# Designing a minibinder against a DUF4440 domain-containing protein

Our target is a DUF4440 domain-containing protein from an Opitutaceae bacterium.

Target sequence: MPFFTLVTLTALTSPARAHDPYEAFHSAALSRDRLEMIITMSPTTALRLIDPAARIPRLTPENFHTHRSALLREAAVLFRLTSTGRPLPAQSTAVELTDENDVVFRVTYPRPGPGALAFSATYLARLGDGYGGLFEVTDGPKQKNLGWEQLLWSRPDFEIALPP

Starting binder: SREAEIYAKMDILIDDTPRYIKHFLRRVKENYEAHKDDESDEELAAQAAADAAFLQQIIDTYKEQMAKLQALLQ

Predicted complex (target, then binder):
């Protein structure tokens, strides 16, 4: 307890406080004719994906449009989806910087069939140590939670079983 | 440096309410409010149990991270 007299004590007494290697949030919404993924991350994280050489100091509302094409290309490859062992390719992508200062990707896929649906967060493995996030699967029309998963850079994959 | 990286991560922790926990709790509340009137007691209880179990996983991960930081600073 003594090293971080004030900070350590505050962190130990506040269960809501966390070191945030898990800043990203992911959802997959299943609807009748599609699956829509929404991936939310900080502008700093999104910048690391499109600018690994660190040439761009910051993503801002003023320069976001300049980088939209690069971000849209990343959107299509953030995840690799496999439905019953077959790749499920992205159909459309969108990206925005929100008023809350989040980069939000929206990626639409064809409705997967019943059976195994595998998600691989390949972008987390690319980012490396310290990156991860929460994943929610929903029934899209009702936004009903169907499950939770925690993704890590070192364990970026999970699978769900879709009913008939 | 290693020390600078650690202190930068600690600054983020101090300045932020854990963003992913806040997001998780918001979704749990939204999901309950949206479906409480058209789900059975058994379905609502099963969802609450799943949410509580996942919250425990989030808490355990947080505790592991804090233990790692304490170990690094000894």
């Amino acid at each position: 307890m003594p090293f971080f007299t004030l900070v350590t004590l505050t962190a130990l007494t506040s269960p809501a406080r966390a070191h945030d290697p898990y800043e990203a949030f992911h959802s997959a919404a299943l609807s009748r004719d599609r699956l829509e993924m929404i991936i939310t991350m900080s502008p700093t994280t999104a910048l690391r994906l499109i600018d690994p050489a660190a040439r761009i100091p910051r993503l801002t509302p003023e320069n976001f449009h300049t980088h939209r094409s690069a971000l849209l290309r990343e959107a299509a490859v953030l995840f690799r989806l496999t439905s019953t062992g077959r790749p499920l390719p992205a159909q459309s992508t969108a990206v925005e910087l929100t008023d809350e200062n989040d980069v939000v990707f929206r990626v639409t896929y064809p409705r997967p069939g019943p059976g195994a649906l595998a998600f691989s967060a390949t972008y987390l493995a690319r980012l490396g140590d310290g990156y991860g996030g929460l994943f929610e699967v929903t029934d899209g029309p009702k936004q009903k939670n169907l499950g939770w998963e925690q993704l890590l850079w070192s364990r970026p994959d999970f699978e769900i079983a879709l009913p008939p | 440096s290693r020390e600078a990286e650690i202190y930068a991560k600690m600054d983020i922790l101090i300045d932020d309410t854990p963003r992913y926990i806040k997001h998780f709790l918001r979704r749990v509340k939204e999901n309950y409010e949206a479906h409480k009137d058209d789900e059975s007691d058994e379905e609502l209880a099963a969802q609450a149990a799943a949410d509580a179990a996942f919250l425990q996983q989030i808490i355990d991960t947080y505790k592991e991270q804090m233990a790692k930081l304490q170990a690094l600073l000894q």

Every structure and binding outcome here comes from prediction, with nothing measured.

## The strand face and its flanking loops

We begin with R27→E + N31→D + Q47→L. In the parent, meaning our best design so far, R27 forms a salt bridge with the target's E136 and lies against its W148. N31 hydrogen-bonds to the backbone of target N145, and Q47 to target K144 and N145. This variant is predicted to be a much weaker binder than the parent, so we drop it. It cannot be placed reliably on the target. Putting a negative charge opposite E136 is a plausible cause, though we cannot separate the three changes.

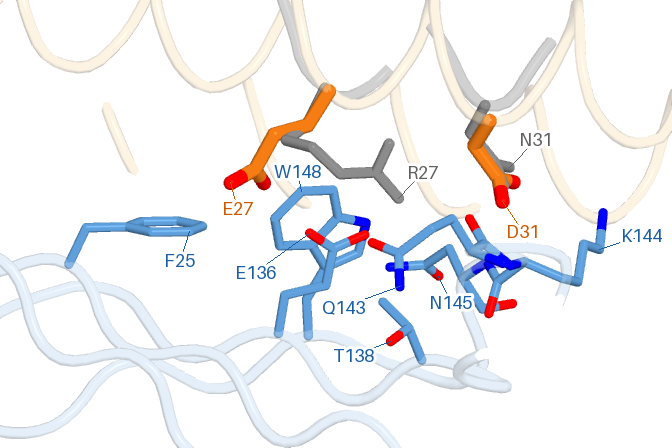
R27→E + N31→D laid onto the parent's pose near target E136, N145 and W148, with old side chains gray, new ones orange and target residues blue. Throughout, dashed lines are the polar contacts of just the one model drawn; the description keeps to bonds found in a majority of the models.

Now take Y20→F + H35→N + L73→Y. On the target, Y20 touches Y22 and L134, H35 touches K142 and K144, and L73 touches F3 and F4. Carrying these changes, the binder is expected to bind more strongly, and it becomes the parent. The pose shifts: F20 keeps Y22, N35 keeps K144, and Y73 has no lasting partner. These reduced contacts do not explain the gain.

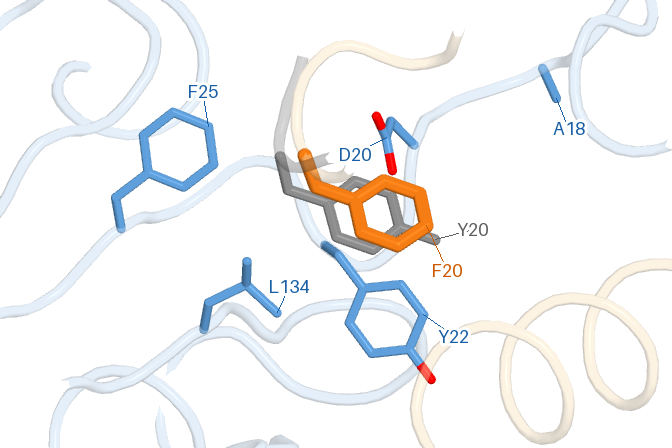
Y20→F beside target Y22, F25 and L134.

Next comes F54→R + I58→M, in the second helix. F54 rests on target L134, W148, E149 and Q150, and I58 shares L134. What this pair does, basically, is sharply reduce predicted binding, so the parent stays. No dependable pose emerges. A charged arginine probably suits this largely nonpolar patch poorly, although the methionine may contribute.

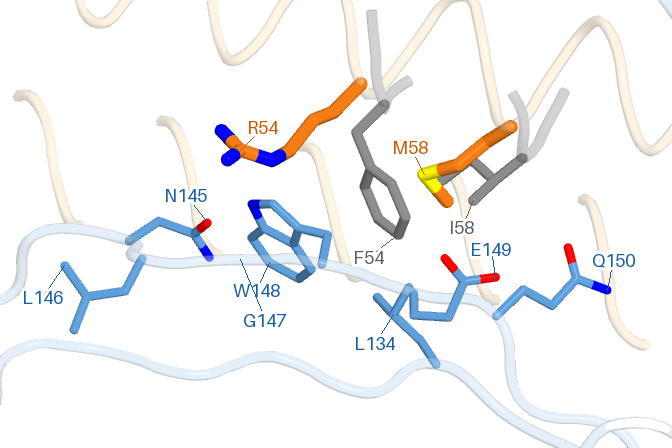
F54→R + I58→M with target L134, W148, E149 and Q150.

## Around the target's K142, K144 and W148

Consider E39→D + D51→T. E39, in the binder's loop, makes a salt bridge to target K144, while D51 hydrogen-bonds to target W148. The variant is computed to bind far more weakly than the parent, which we keep. D39 still pairs with K144, but T51 loses W148, and in the shifted pose binder N31 loses its bond to the target backbone. New contacts with target K142 apparently cannot compensate.

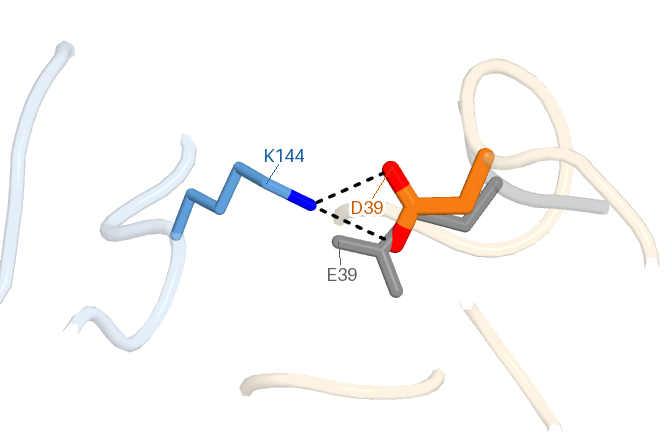
E39→D beside target K144, with the parent laid onto the new pose.

What about E39→K + K63→S + M66→K? E39 pairs with target K144, while K63 and M66 have no regular partners. With these changes, the binder is predicted to be much weaker, and we set it aside. K39 leaves K144, S63 stays free, and K66 reaches target A16. Binder N35 and Q47 also lose contacts with K144, so repulsion between the lysines may unsettle this whole edge.

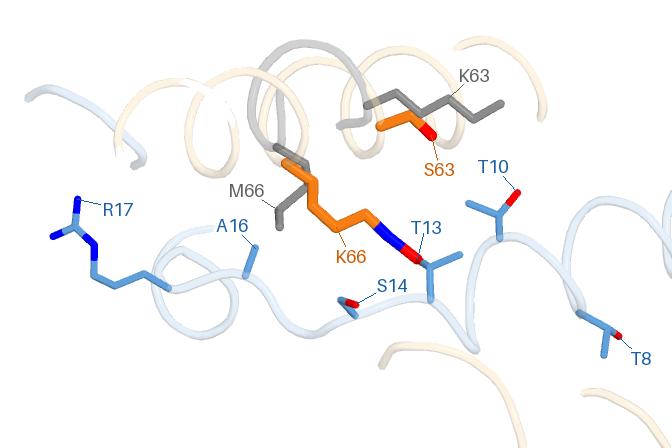
M66→K + K63→S near target T13, S14, A16 and R17.

With E39→M + D51→N, we again replace the partners of target K144 and W148. What these changes do is leave predicted binding about where it was, so the parent stands. M39 lies against K144, and N51 only grazes W148. Binder Q47 loses its hydrogen bonds as N35 and Q57 gain others. The salt bridge therefore looks replaceable, perhaps because methionine is long enough to pack along the lysine.

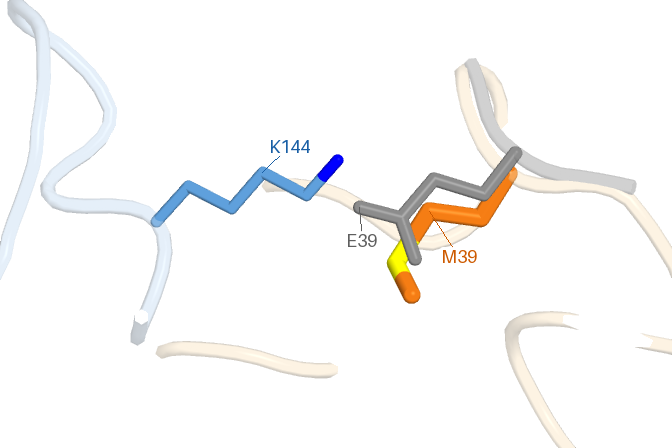
E39→M beside target K144, with the parent overlaid on the new pose.

Here is a single change, D38→S, at the end of the first helix, where the aspartate pairs with target K142. This variant is modelled as a weaker binder than the parent, so D38 stays. Serine makes no lasting contact, and binder R27 loses its bond to the backbone of target Q143. The charge pair probably helps hold this end in place.

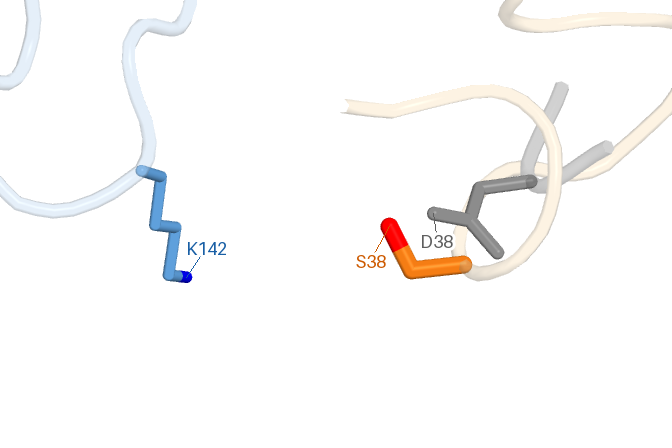
D38→S next to target K142.

Now we try A52→P + F54→I + Q57→F. A52 has no steady partner, F54 covers the target's L134 and W148 patch, and Q57 brushes target E149 and Q150. Carrying all three, the binder is expected to be far weaker, and we discard it. There is no trustworthy pose to inspect. Proline may disrupt the helix, and isoleucine cannot supply the broad face of an aromatic ring.

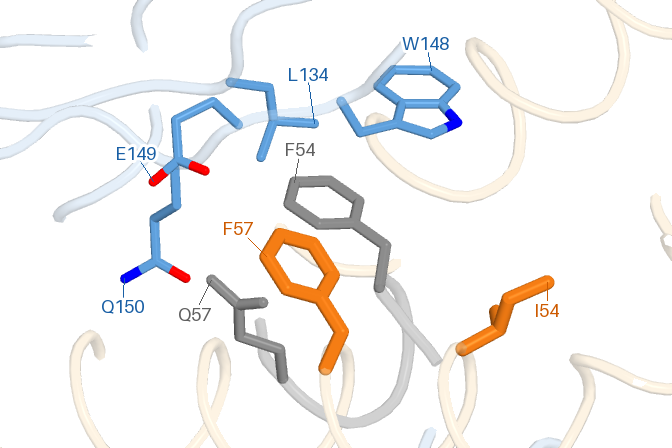
F54→I + Q57→F laid onto the parent's pose by target L134, W148, E149 and Q150.

## Along the two helices

H23→F alters a first-helix residue that leans on target F25. Its effect is to reduce predicted binding, so we keep histidine. F23 still meets F25, but the pose moves, and binder R27, N31 and Q47 each lose a hydrogen bond. The larger, nonpolar ring may be accommodated at the expense of polar contacts farther along.

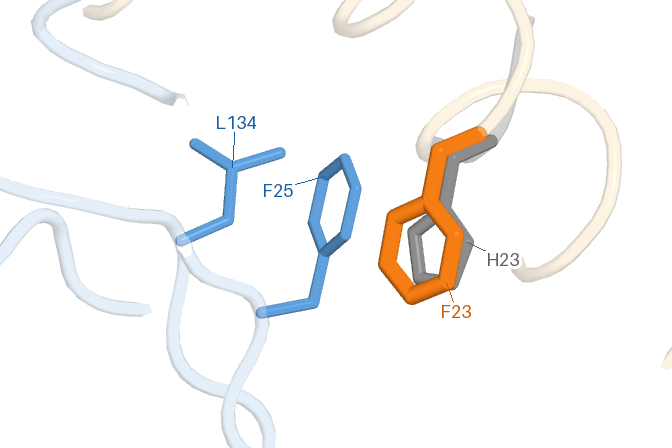
H23→F near target F25 and L134, with the parent laid onto the new pose.

Take E39→A + Q47→R + D51→E. On the target, these residues engage K144, the K144 and N145 pair, and W148, respectively. The variant is predicted to be a weaker binder than the parent and goes no further. Neither A39 nor E51 holds a contact, and R47 brings its positive charge close to K144. That lysine has traded an attractive neighbor for a repulsive one, which may account for the loss.

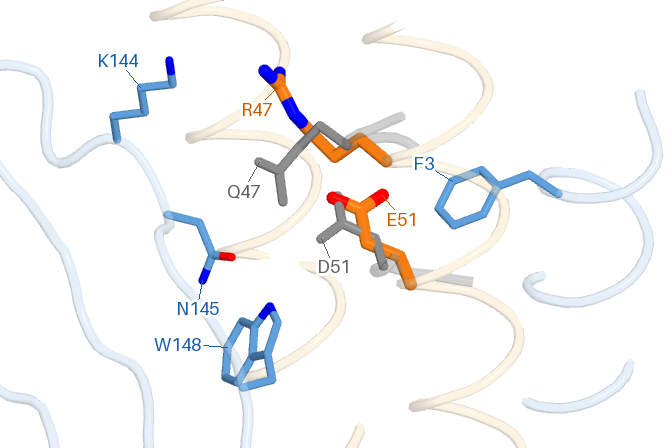
Q47→R + D51→E with target K144, N145 and W148.

Next is R19→G + F20→M + R27→E. R19 touches target F25 and pairs with target D102, F20 touches target Y22, and R27 engages target E136, Q143 and W148. With this set, the binder is computed to be much weaker, so the parent remains. Its placement is uncertain. Both variants with glutamate at 27 have fared badly, consistent with repulsion from E136, but glycine could also loosen the helix. We cannot judge the methionine separately.

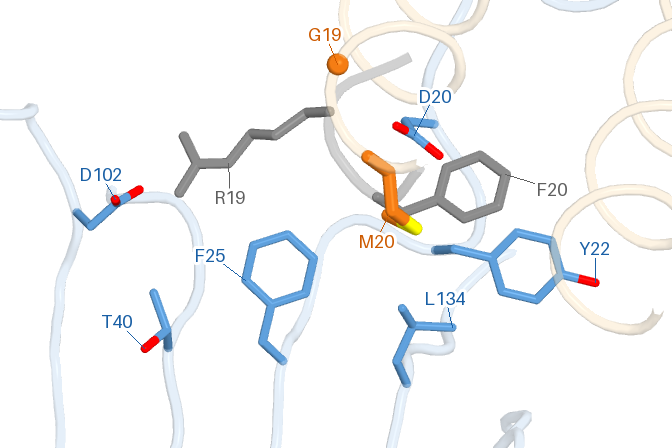
F20→M + R19→G laid onto the parent's pose near target Y22, F25 and D102.

I59→V + K63→R changes two second-helix residues with no lasting target contact. Basically, it leaves predicted binding as it was, and we stay with the parent. Neither new side chain engages the target, although binder I6 now meets target F4. These positions seem to tolerate conservative changes.

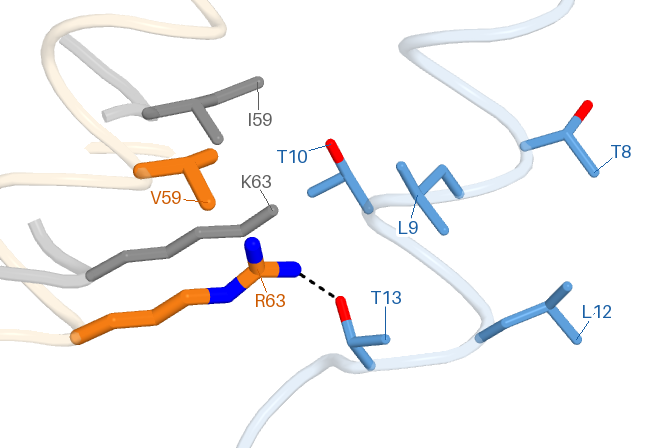
K63→R + I59→V near target T8, L9, L12 and T13.

## The first helix, from the target's Y22 to W148

L13→E changes a first-helix residue that also lacks a steady partner. This variant is predicted to be a stronger binder than the parent, and we carry it forward. E13 makes no lasting contact either, but the pose adjusts. Binder V28, Q65 and M66 gain contacts with target W148, Y22 and P21, respectively, while D51 loses its bond to W148. The benefit looks indirect, perhaps because a polar residue here favors a different seating of the helices.

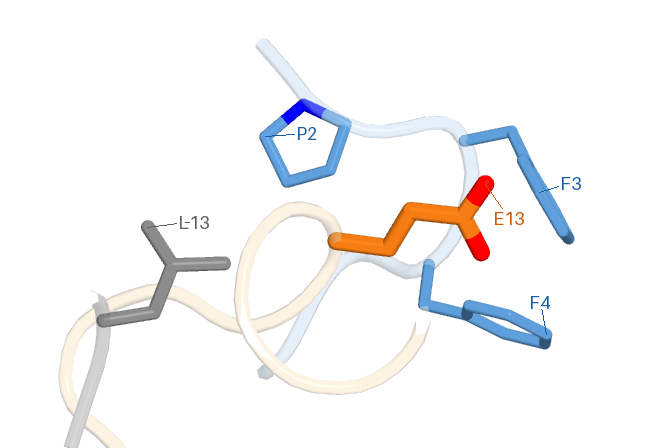
L13→E with target P2, F3 and F4, the parent overlaid on the new pose.

From there we try E13→M + F24→Y. E13 has no regular partner, and F24 sits against target W148. Carrying the pair, the binder is expected to be weaker, so neither is kept. M13 stays free, and Y24 touches both W148 and target L134, but binder R27 and Q47 lose hydrogen bonds. The cause could be the added hydroxyl, the return of a nonpolar residue at 13, or both.

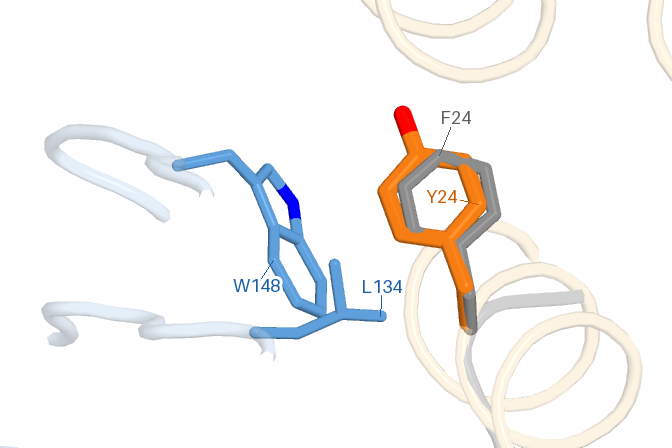
F24→Y beside target L134 and W148.

Now consider R27→K + V28→I. Both residues touch target W148, and R27 also bonds to target E136 and the Q143 backbone. What this does is greatly reduce predicted binding, and the parent stays. Both new residues reach W148 and K27 keeps the salt bridge, but the backbone bond disappears. Binder N31, N35 and D38 lose contacts too. Arginine's branched tip may bridge partners in a way lysine cannot, though the bulkier isoleucine could also displace the helix.

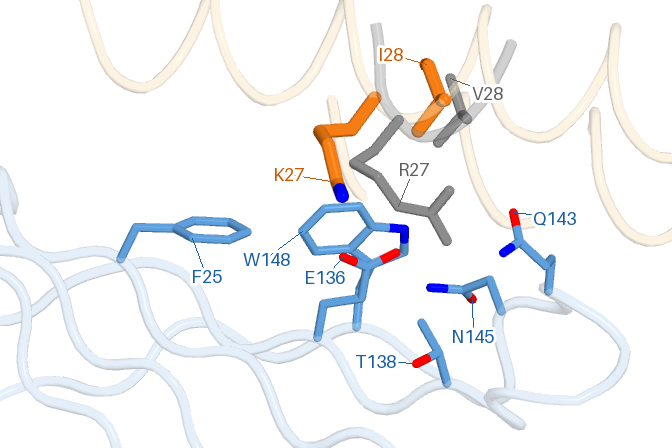
R27→K + V28→I with target E136, Q143 and W148.

Next we have P18→A + F20→M. P18 has no steady contact, and in this parent F20 rests on target F25 and L134. The variant is modelled as a stronger binder and becomes the parent. M20 reaches target E23, G133, L134 and Q150, while A18 stays free. Binder I12 and D15 now meet target H19, though R19 gives up target D102. Removing proline may regularize the helix, and flexible methionine may fit the surface better, but neither change is tested alone.

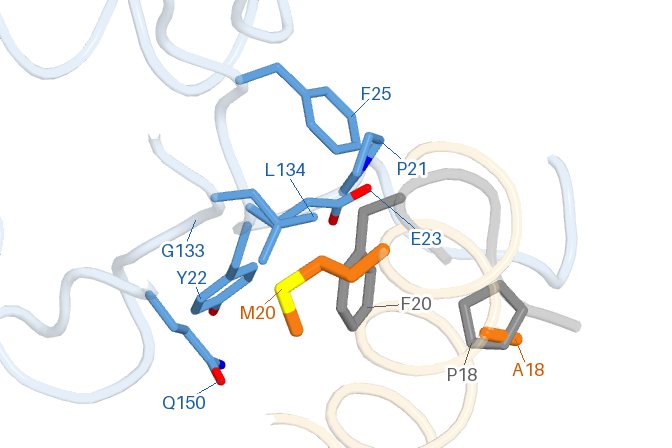
F20→M + P18→A near target E23, F25, G133, L134 and Q150.

What about R19→L + E39→I + F54→L? R19 now touches target P21 and pairs with target E23, E39 pairs with target K144, and F54 covers the patch around target W148. With these changes, the binder is predicted to be far weaker, and we leave them behind. No reliable pose is found. Removing the charges and the aromatic ring plausibly weakens several anchors at once.

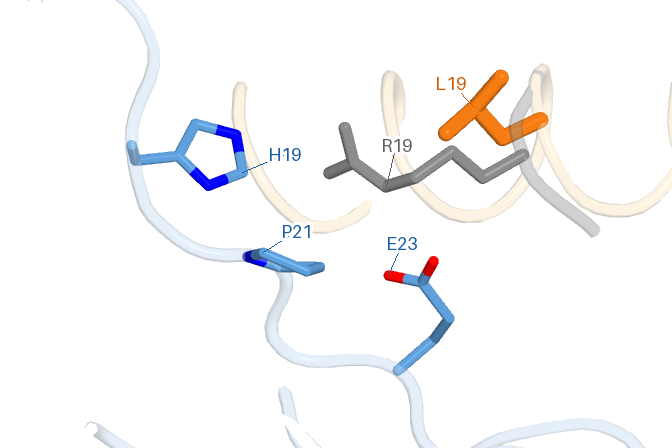
R19→L laid onto the parent's pose beside target H19, P21 and E23.

R19→K changes only that partner of target P21 and E23. What it does, basically, is leave predicted binding unchanged, so we keep arginine. K19 still touches E23, without the salt bridge, and binder D16 stops packing against target Y22. That particular bridge appears dispensable, at least when a long, positive side chain remains.

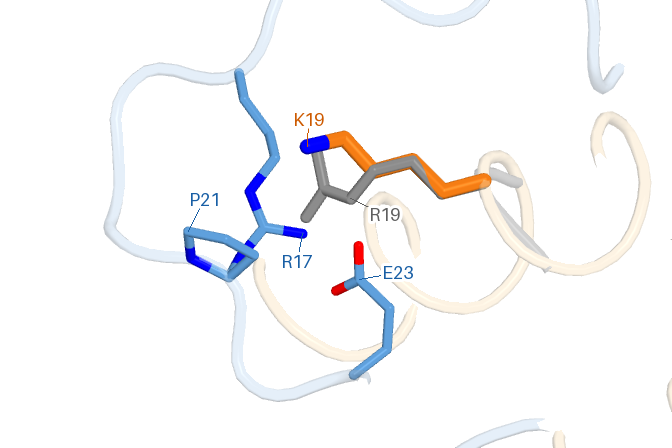
R19→K near target R17, P21 and E23, with the parent laid onto the new pose.

## The interface as a whole

Our best design carries L13→E + P18→A + Y20→M + H35→N + L73→Y, with position 20 passing through phenylalanine on the way. It is predicted to bind far better than the start, and its interface is modelled with confidence.

Final binder: SREAEIYAKMDIEIDDTARMIKHFLRRVKENYEANKDDESDEELAAQAAADAAFLQQIIDTYKEQMAKLQALYQ

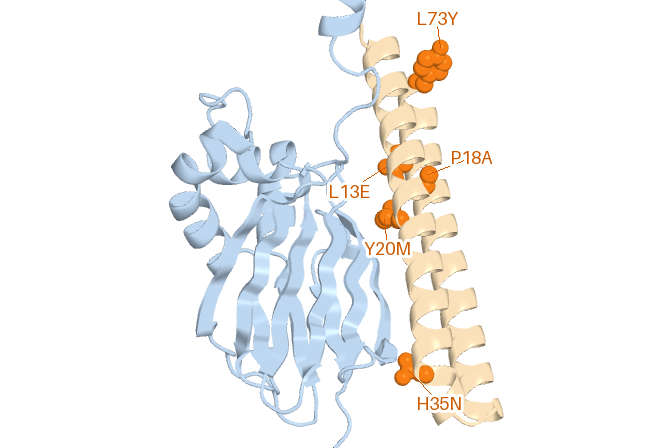
The final complex, with the target pale blue, the binder pale orange and side chains that differ from the start as orange spheres.

So what does this target want? At the center, the predictions favor nonpolar cover for its L134 and W148, supplied by binder M20, F24, F54 and I58. Every variant replacing F54 fares much worse, though always alongside other changes. Nearby, they favor histidine over phenylalanine at 23, against target F25, and arginine at 27, linking target E136, W148 and the Q143 backbone.

Along the target's K142, K144 and N145, they favor acidic and polar partners: binder D38 and E39 for salt bridges, N31 and Q47 for hydrogen bonds. Methionine at 39 is tolerated together with asparagine at 51. At the opposite edge, binder I12, D15, D16 and R19 meet the target loop from H19 to E23, and lysine serves about as well at 19. Glutamate at 13 helps without a steady contact of its own.

The predictions argue against negative charge facing target E136, positive charge facing target K144, and probably proline within the helices. They also suggest caution with changes that keep a local contact while shifting the binder away from its hydrogen bonds elsewhere.